The target is a lipoate–protein ligase from Pseudomonadota, possibly a single domain of it: MPEILITEKPPGGKLFRVKLRLEGGRIARLRVEGDFFIHPEEALEAIEAVFLGGPATKRAVGEMLDSAVQSHPAQWFGITPDDLKAAIEKGIQEAGHGE

The starting design is a nanobody of 126 residues: EVQLQASGGGLVQAGGSLRLSCAASGRTFRIIAMAWFRQAPGKEREFVTAIFWSDGSTSYTDSVKGRFTISRDNAKNTVYLEMNSLKPEDTAVYYCATVFSIRRGGRLVYSYDFYWGQGTQVTVSS

In silico complex, binder last:
Amino acid sequence: MPEILITEKPPGGKLFRVKLRLEGGRIARLRVEGDFFIHPEEALEAIEAVFLGGPATKRAVGEMLDSAVQSHPAQWFGITPDDLKAAIEKGIQEAGHGE
Amino acid sequence: EVQLQASGGGLVQAGGSLRLSCAASGRTFRIIAMAWFRQAPGKEREFVTAIFWSDGSTSYTDSVKGRFTISRDNAKNTVYLEMNSLKPEDTAVYYCATVFSIRRGGRLVYSYDFYWGQGTQVTVSS
Repeated sequence: MPEILITEKPPGGKLFRVKLRLEGGRIARLRVEGDFFIHPEEALEAIEAVFLGGPATKRAVGEMLDSAVQSHPAQWFGITPDDLKAAIEKGIQEAGHGE
Repeated sequence: EVQLQASGGGLVQAGGSLRLSCAASGRTFRIIAMAWFRQAPGKEREFVTAIFWSDGSTSYTDSVKGRFTISRDNAKNTVYLEMNSLKPEDTAVYYCATVFSIRRGGRLVYSYDFYWGQGTQVTVSS
């Protein structure tokens, strides 16, 4: 399964990358890397995990991310949840699953 | 494998100033930031400030903006925290940390290292 790599540098933010693998219209793997951090660090792992098996659509990504951010309160440094959402949506669009 | 030594704490009157330092030694792979955290009695450890290694940009918690300044000396692997206009609510143990990435199980993760043993006590009297 080919991995989709989205690299972004938001205005006023830091360089980050989303590594995305899709299978059958669902998210099989998602990882976020870059010059940012989240405190507590366990929140990043929880946020990455929320997408596993979820639908690869813009609406579903927004709902899953919003739910994960709400369930795992954390401070974000360098990027924001909206930055991450936009990058994941771009990856889904590049794979032809944009909705 | 990264060791952090924080120093410079003490007792100071409200309105006063202190300068903390934190020297890093040992091996680091990819430093993202160095940061200061604090823990007041009966409270959870909280973020104070960080400096990003790539470009020297800084982040501050709201309650210290305009009063605290983080800086670094790359030659000494040292970060400093200049604390001005200190208030009794700044009383805490101050910890420094290095934020870096490591691989774990083939996956890149973030980790913090804290000062071995204990942080440095800052006490601000009213």

Every structure and outcome here is computed, and none has been checked by experiment. Numbering runs sequentially along each chain and follows no antibody scheme.

At the start, the binder's Ala33, Ala50, Phe52, Val99 and Tyr112 surround the target's Phe37, while its Phe47, Phe52 and Ser59 meet the target's Phe77. Nearby, the binder's Arg30 and Asp55 form salt bridges with the target's Asp35 and Lys14, respectively. Each trial edits the running best, initially this design.

Trial 1. Would you expect I32M, in CDR1, to help the binder engage the target?

Result: No, predicted engagement seems unaffected, and the edit is dropped. Methionine keeps isoleucine's contacts with the target's Asp35 and Phe36 and also reaches Phe37. Other contacts form, but the binder loses its Arg30 salt bridge and a Tyr112 hydrogen bond, so gains and losses may cancel.

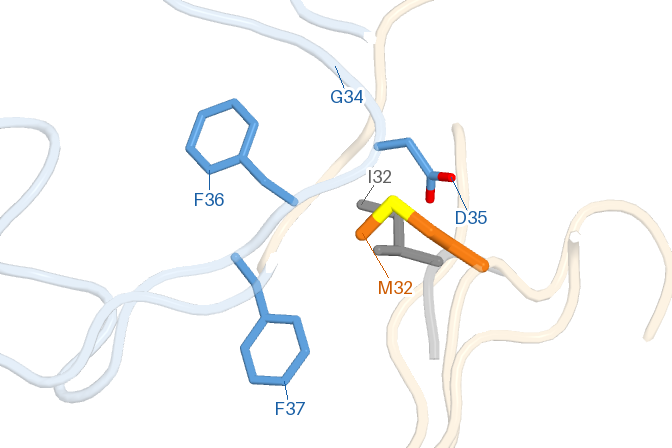
I32M, with the old side chain in gray, the new in orange and the target's Asp35, Phe36 and Phe37 in blue. Throughout, dashed lines are the polar contacts of just the one model drawn; the discussion ignores those that don't recur across predictions.

Trial 2. Is S59G, in CDR2, affinity-enhancing, affinity-reducing or affinity-neutral?

Result: Affinity-reducing, by prediction. Serine rests against the target's Phe77, and with glycine no reliable binding pose emerges. Removing the side chain may both forfeit that contact and loosen the backbone. Ser59 stays.

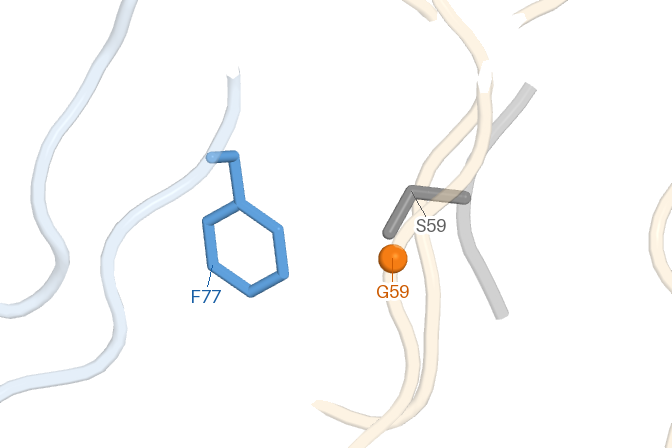
S59G beside the target's Phe77.

Trial 3. Does F52L, in CDR2, make the binder bind better?

Result: No, it is predicted to bind far worse. Phenylalanine touches the target's Lys14, Phe37 and Phe77 at once, whereas the leucine variant cannot be placed with confidence. Leucine is also hydrophobic, but probably lacks the breadth to span all three.

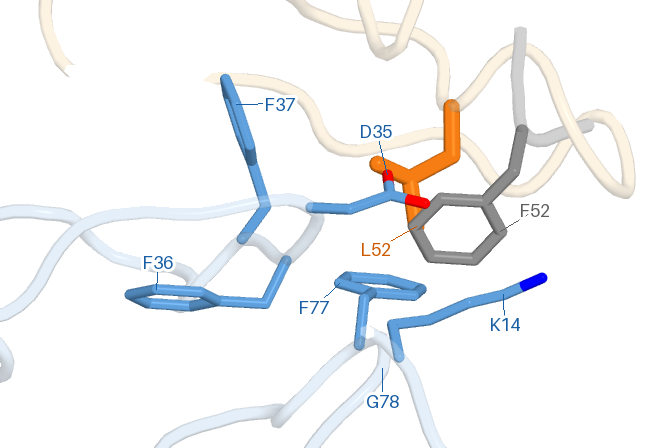
F52L with the target's Lys14, Phe37 and Phe77.

Trial 4. What is the effect of D55W, in CDR2, on binding?

Result: Strongly negative, as modelled. Aspartate pairs with the target's Lys14, and tryptophan leaves the pose uncertain. A large neutral ring cannot make that salt bridge, which likely explains the loss.

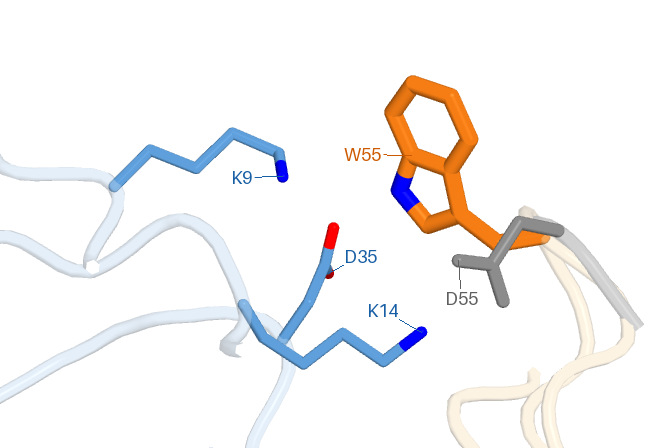
D55W, laid onto the earlier pose, near the target's Lys14 and Asp35.

Trial 5. Might the F52E variant be expected to bind more poorly?

Result: Yes, much poorer binding is expected, and no dependable pose is found. Glutamate could in principle attract the target's Lys14, but it replaces a ring lying against Phe37 and Phe77. As with leucine, the missing aromatic surface seems to matter most.

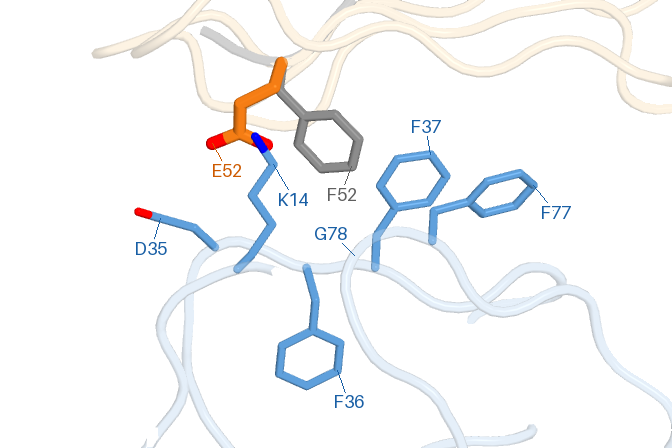
F52E with the target's Lys14, Phe37 and Phe77.

Trial 6. Would you expect Y110K, in CDR3, to help engagement?

Result: Yes, a large gain is predicted, and this becomes the running best. Tyrosine only grazes the target's Val32, Glu33 and Leu44, while lysine forms a salt bridge with Glu45. The binder's Ser111 also gains a hydrogen bond to the target's Val32 backbone. A positive charge appears to suit this acidic patch better than an underused ring.

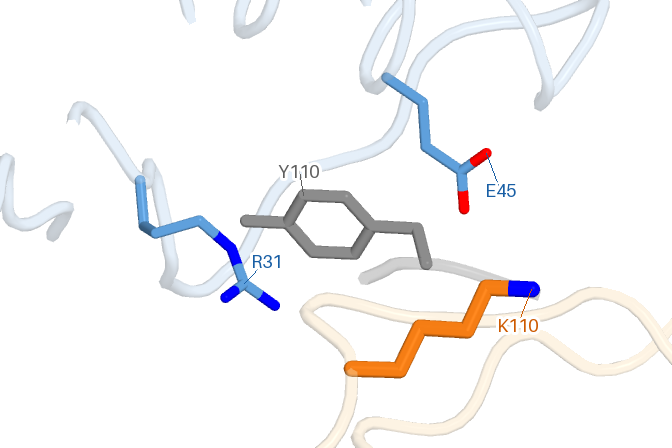
Y110K near the target's Arg31 and Glu45, with the old binder laid onto the new pose.

Trial 7. How would you categorise the effect of F114K, in CDR3, on affinity?

Result: Sharply affinity-reducing, in the prediction. Phenylalanine lies against the target's Phe37 and Glu41, but lysine finds no stable partner. The binder shifts, losing the Ser111 hydrogen bond and bringing its Arg107 near the target's like-charged Arg31. A new salt bridge from its Arg104 to Glu45 evidently cannot compensate, and Phe114 stays.

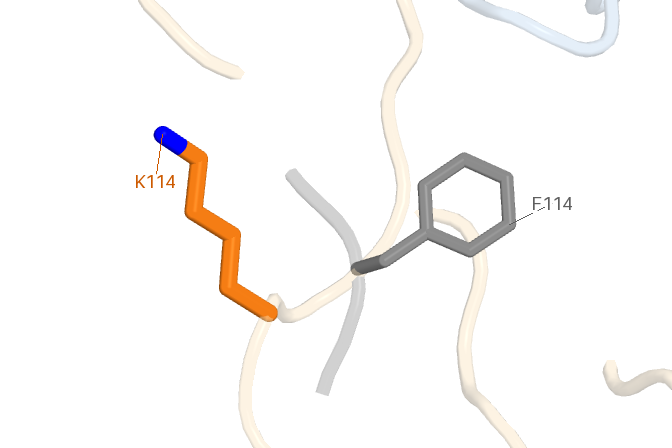
F114K, with the old binder laid onto the new pose and no target residue close enough to draw.

Trial 8. Does I32L improve binding?

Result: No, predicted binding is worse. Both side chains contact the target's Asp35, so the direct contacts explain little. Elsewhere, the binder's Ser54 loses a hydrogen bond to Asp35 and its Tyr112 loses packing against Ile38, hinting that the different branching disturbs the fit.

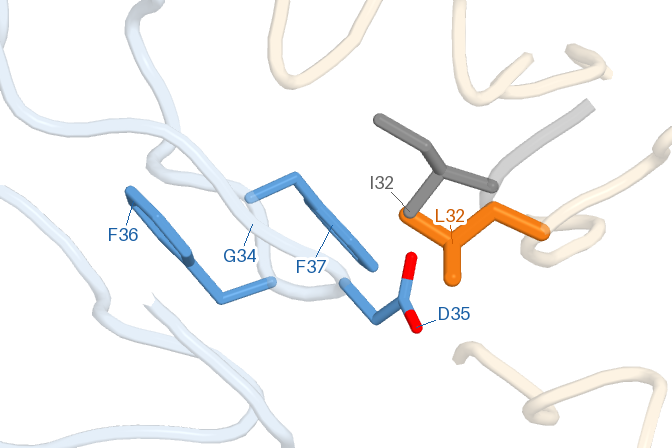
I32L beside the target's Asp35, Phe36 and Phe37.

Trial 9. What does S59D do to binding?

Result: Neutral, by prediction, so it is not carried forward. Serine only brushes the target's Phe77 in the running best, and aspartate sits more fully against it, though without a charged partner. Together with the glycine trial, this suggests that having a side chain here matters more than its charge.

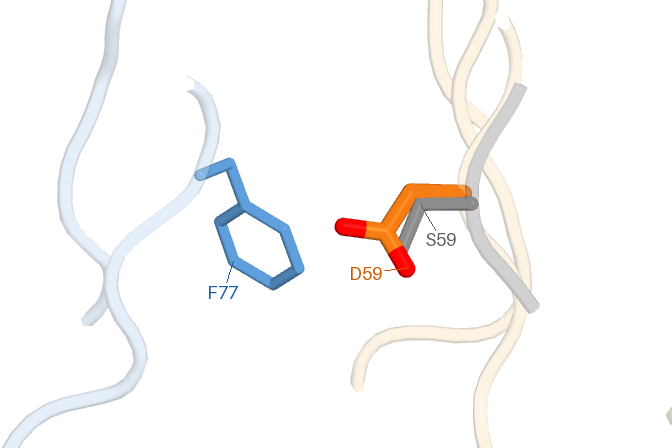
S59D beside the target's Phe77.

Trial 10. Might Y112R, in CDR3, be expected to weaken binding?

Result: Yes, far weaker binding is expected, with no trustworthy pose. Tyrosine contacts the target's Phe36, Phe37, Ile38, Glu41 and Leu44 and hydrogen-bonds to the Ile38 backbone. Despite the nearby glutamates, this site is largely hydrophobic and probably resists a charged group.

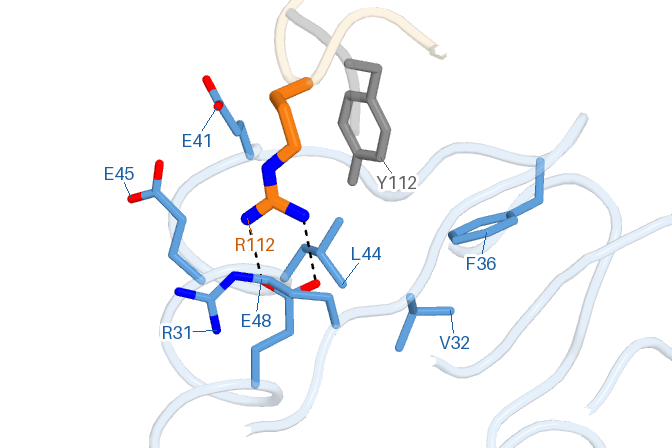
Y112R among the target's Phe36, Glu41, Leu44 and Glu45.

Trial 11. Would you expect A33G, in CDR1, to help the binder engage?

Result: No, it is predicted to hinder engagement greatly. Alanine's methyl group presses on the target's Phe37, and without it the pose is unresolved. Glycine may leave a gap beside the ring and make the loop more flexible.

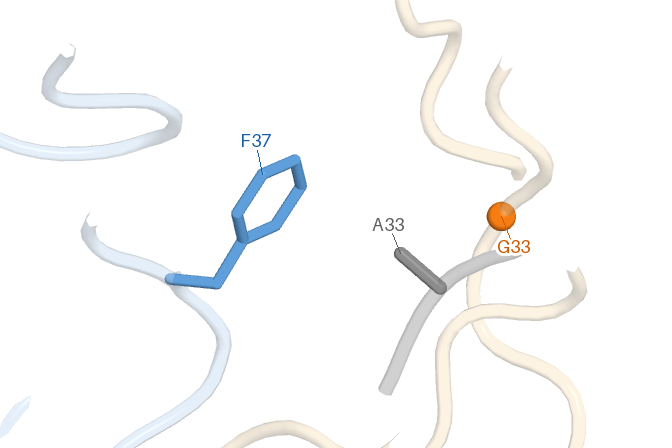
A33G beside the target's Phe37.

Trial 12. With Lys110 now in place, does F52L enhance affinity, reduce it or leave it alone?

Result: It again greatly reduces predicted affinity and gives no convincing pose. The gain in CDR3 apparently cannot replace the ring's contacts with the target's Lys14, Phe37 and Phe77.

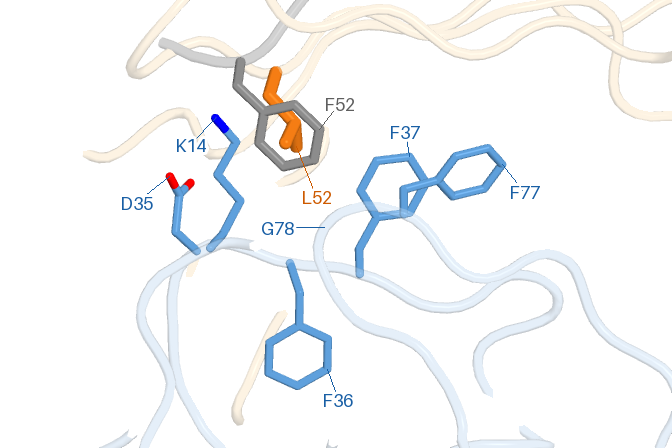
F52L with the target's Lys14, Phe37 and Phe77.

Trial 13. Does A50F, in CDR2, make binding better?

Result: No, modelled binding is worse. Alanine lightly touches the target's Phe37, while phenylalanine packs against both Phe37 and Phe77. The binder's Tyr112, however, loses contact with Glu41. The added bulk may unsettle the neighbouring fit, and Ala50 stays.

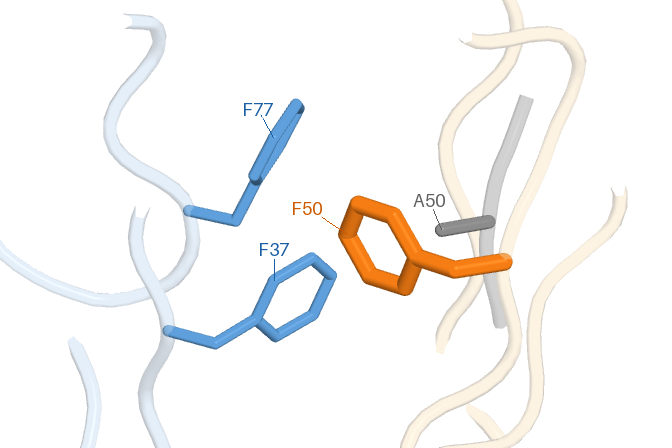
A50F with the target's Phe37 and Phe77.

Trial 14. What effect does F114A have on binding?

Result: A strongly negative one is predicted, and the binder has no settled pose. Alanine is probably too short to cover the target's Phe37 and Glu41. Since lysine also fares badly, the common cause appears to be loss of the ring.

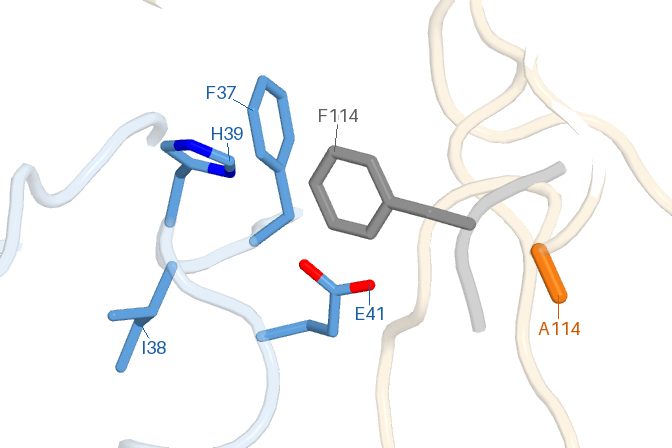
F114A, laid onto the earlier pose, near the target's Phe37, His39 and Glu41.

Trial 15. Might the Y112I variant bind more poorly?

Result: No, it is expected to bind better and becomes the running best. Isoleucine gives up tyrosine's packing and hydrogen bond with the target's Ile38 but keeps Phe36, Phe37, Glu41 and Leu44. The binder's Ile32 now reaches Phe36, and its Phe114 reaches His39. Unlike arginine, this compact hydrophobic side chain may let its neighbours settle closer.

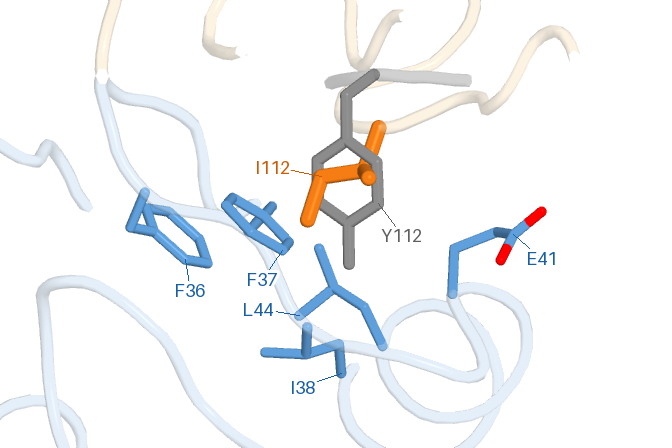
Y112I among the target's Phe36, Phe37, Ile38, Glu41 and Leu44.

Trial 16. Would you expect D55T to aid engagement?

Result: No, engagement is predicted to fall steeply, with the pose left in doubt. Threonine is small and polar, yet like tryptophan it cannot form a salt bridge with the target's Lys14. The negative charge therefore looks more important than size.

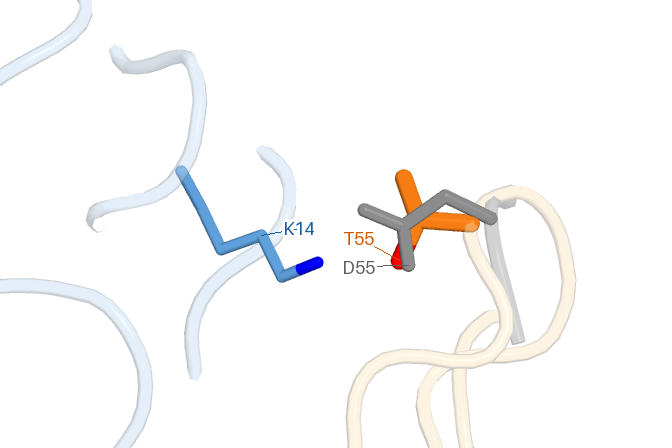
D55T, laid onto the earlier pose, beside the target's Lys14.

Trial 17. Is D113Q, in CDR3, enhancing, reducing or neutral for affinity?

Result: Affinity-enhancing, as computed, and it joins the running best. Aspartate sits close to the target's Glu41, which is also negative. Neutral glutamine makes only light contact there, so the gain probably comes from relieving repulsion.

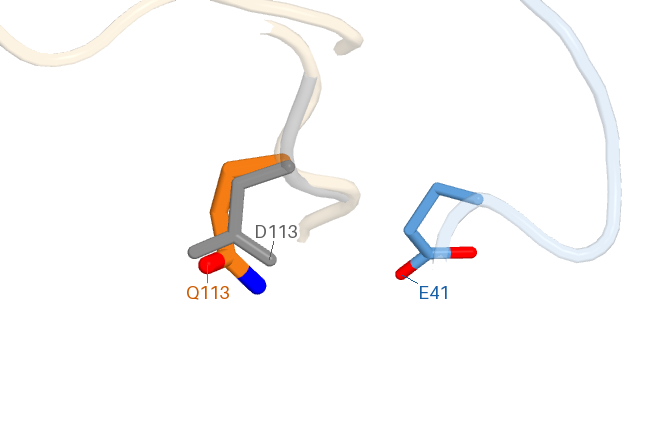
D113Q beside the target's Glu41.

Trial 18. Does A50G make the binder bind better?

Result: No, it is predicted to bind worse. Alanine packs against the target's Phe37, but glycine holds no lasting contact, and the binder's Arg30 loses its salt bridge to Asp35. With phenylalanine also unfavorable, a methyl group seems about the right size.

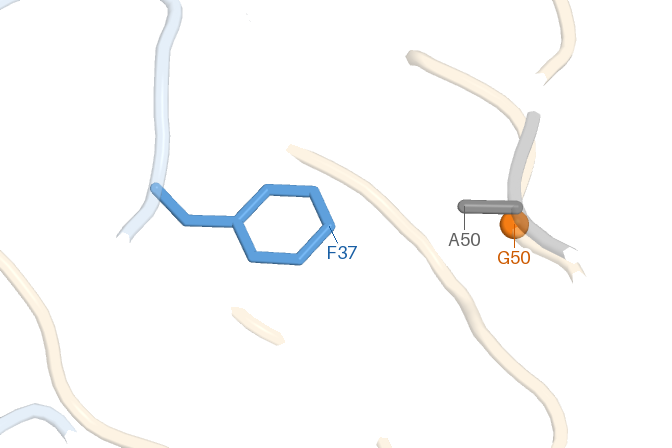
A50G beside the target's Phe37.

The best design overall carries Y110K, Y112I and D113Q, and is predicted to bind far better than the start, with a confidently modelled interface: EVQLQASGGGLVQAGGSLRLSCAASGRTFRIIAMAWFRQAPGKEREFVTAIFWSDGSTSYTDSVKGRFTISRDNAKNTVYLEMNSLKPEDTAVYYCATVFSIRRGGRLVKSIQFYWGQGTQVTVSS

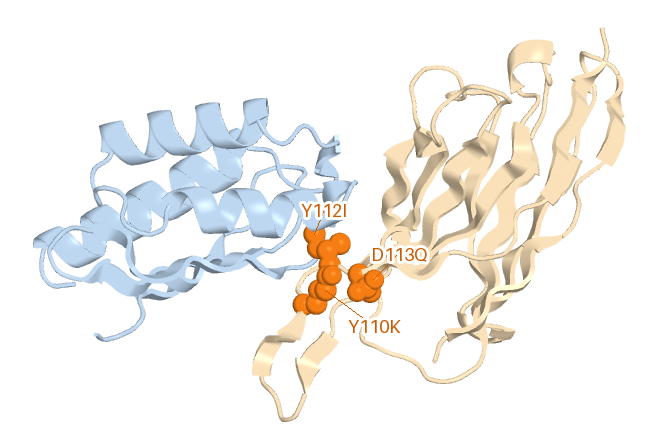
The final complex, with the target pale blue, the binder pale orange and the side chains changed from the start as orange spheres.

What does this target want from a binder? The predictions favor a close hydrophobic fit around the target's Phe37. On the binder, that means aromatic rings at 52 and 114, alanine at 33 and 50, and isoleucine over tyrosine at 112. Position 32 accepts isoleucine or methionine more readily than leucine, and 59 accepts serine or aspartate.

Around this core, they favor matched charges: the binder's Asp55 against the target's Lys14, and neutral glutamine at 113 beside the target's Glu41. Lysine is favored at 110, facing the acidic patch, although its bridge to Glu45 is not among the final model's main contacts. There, the binder's Arg103 pairs with the target's Glu33.

The predictions argue against glycine at binder positions 33, 50 and 59, a bulky ring at 50, loss of the acid at 55, and charged side chains at 52, 112 or 114, even when an opposite charge lies nearby.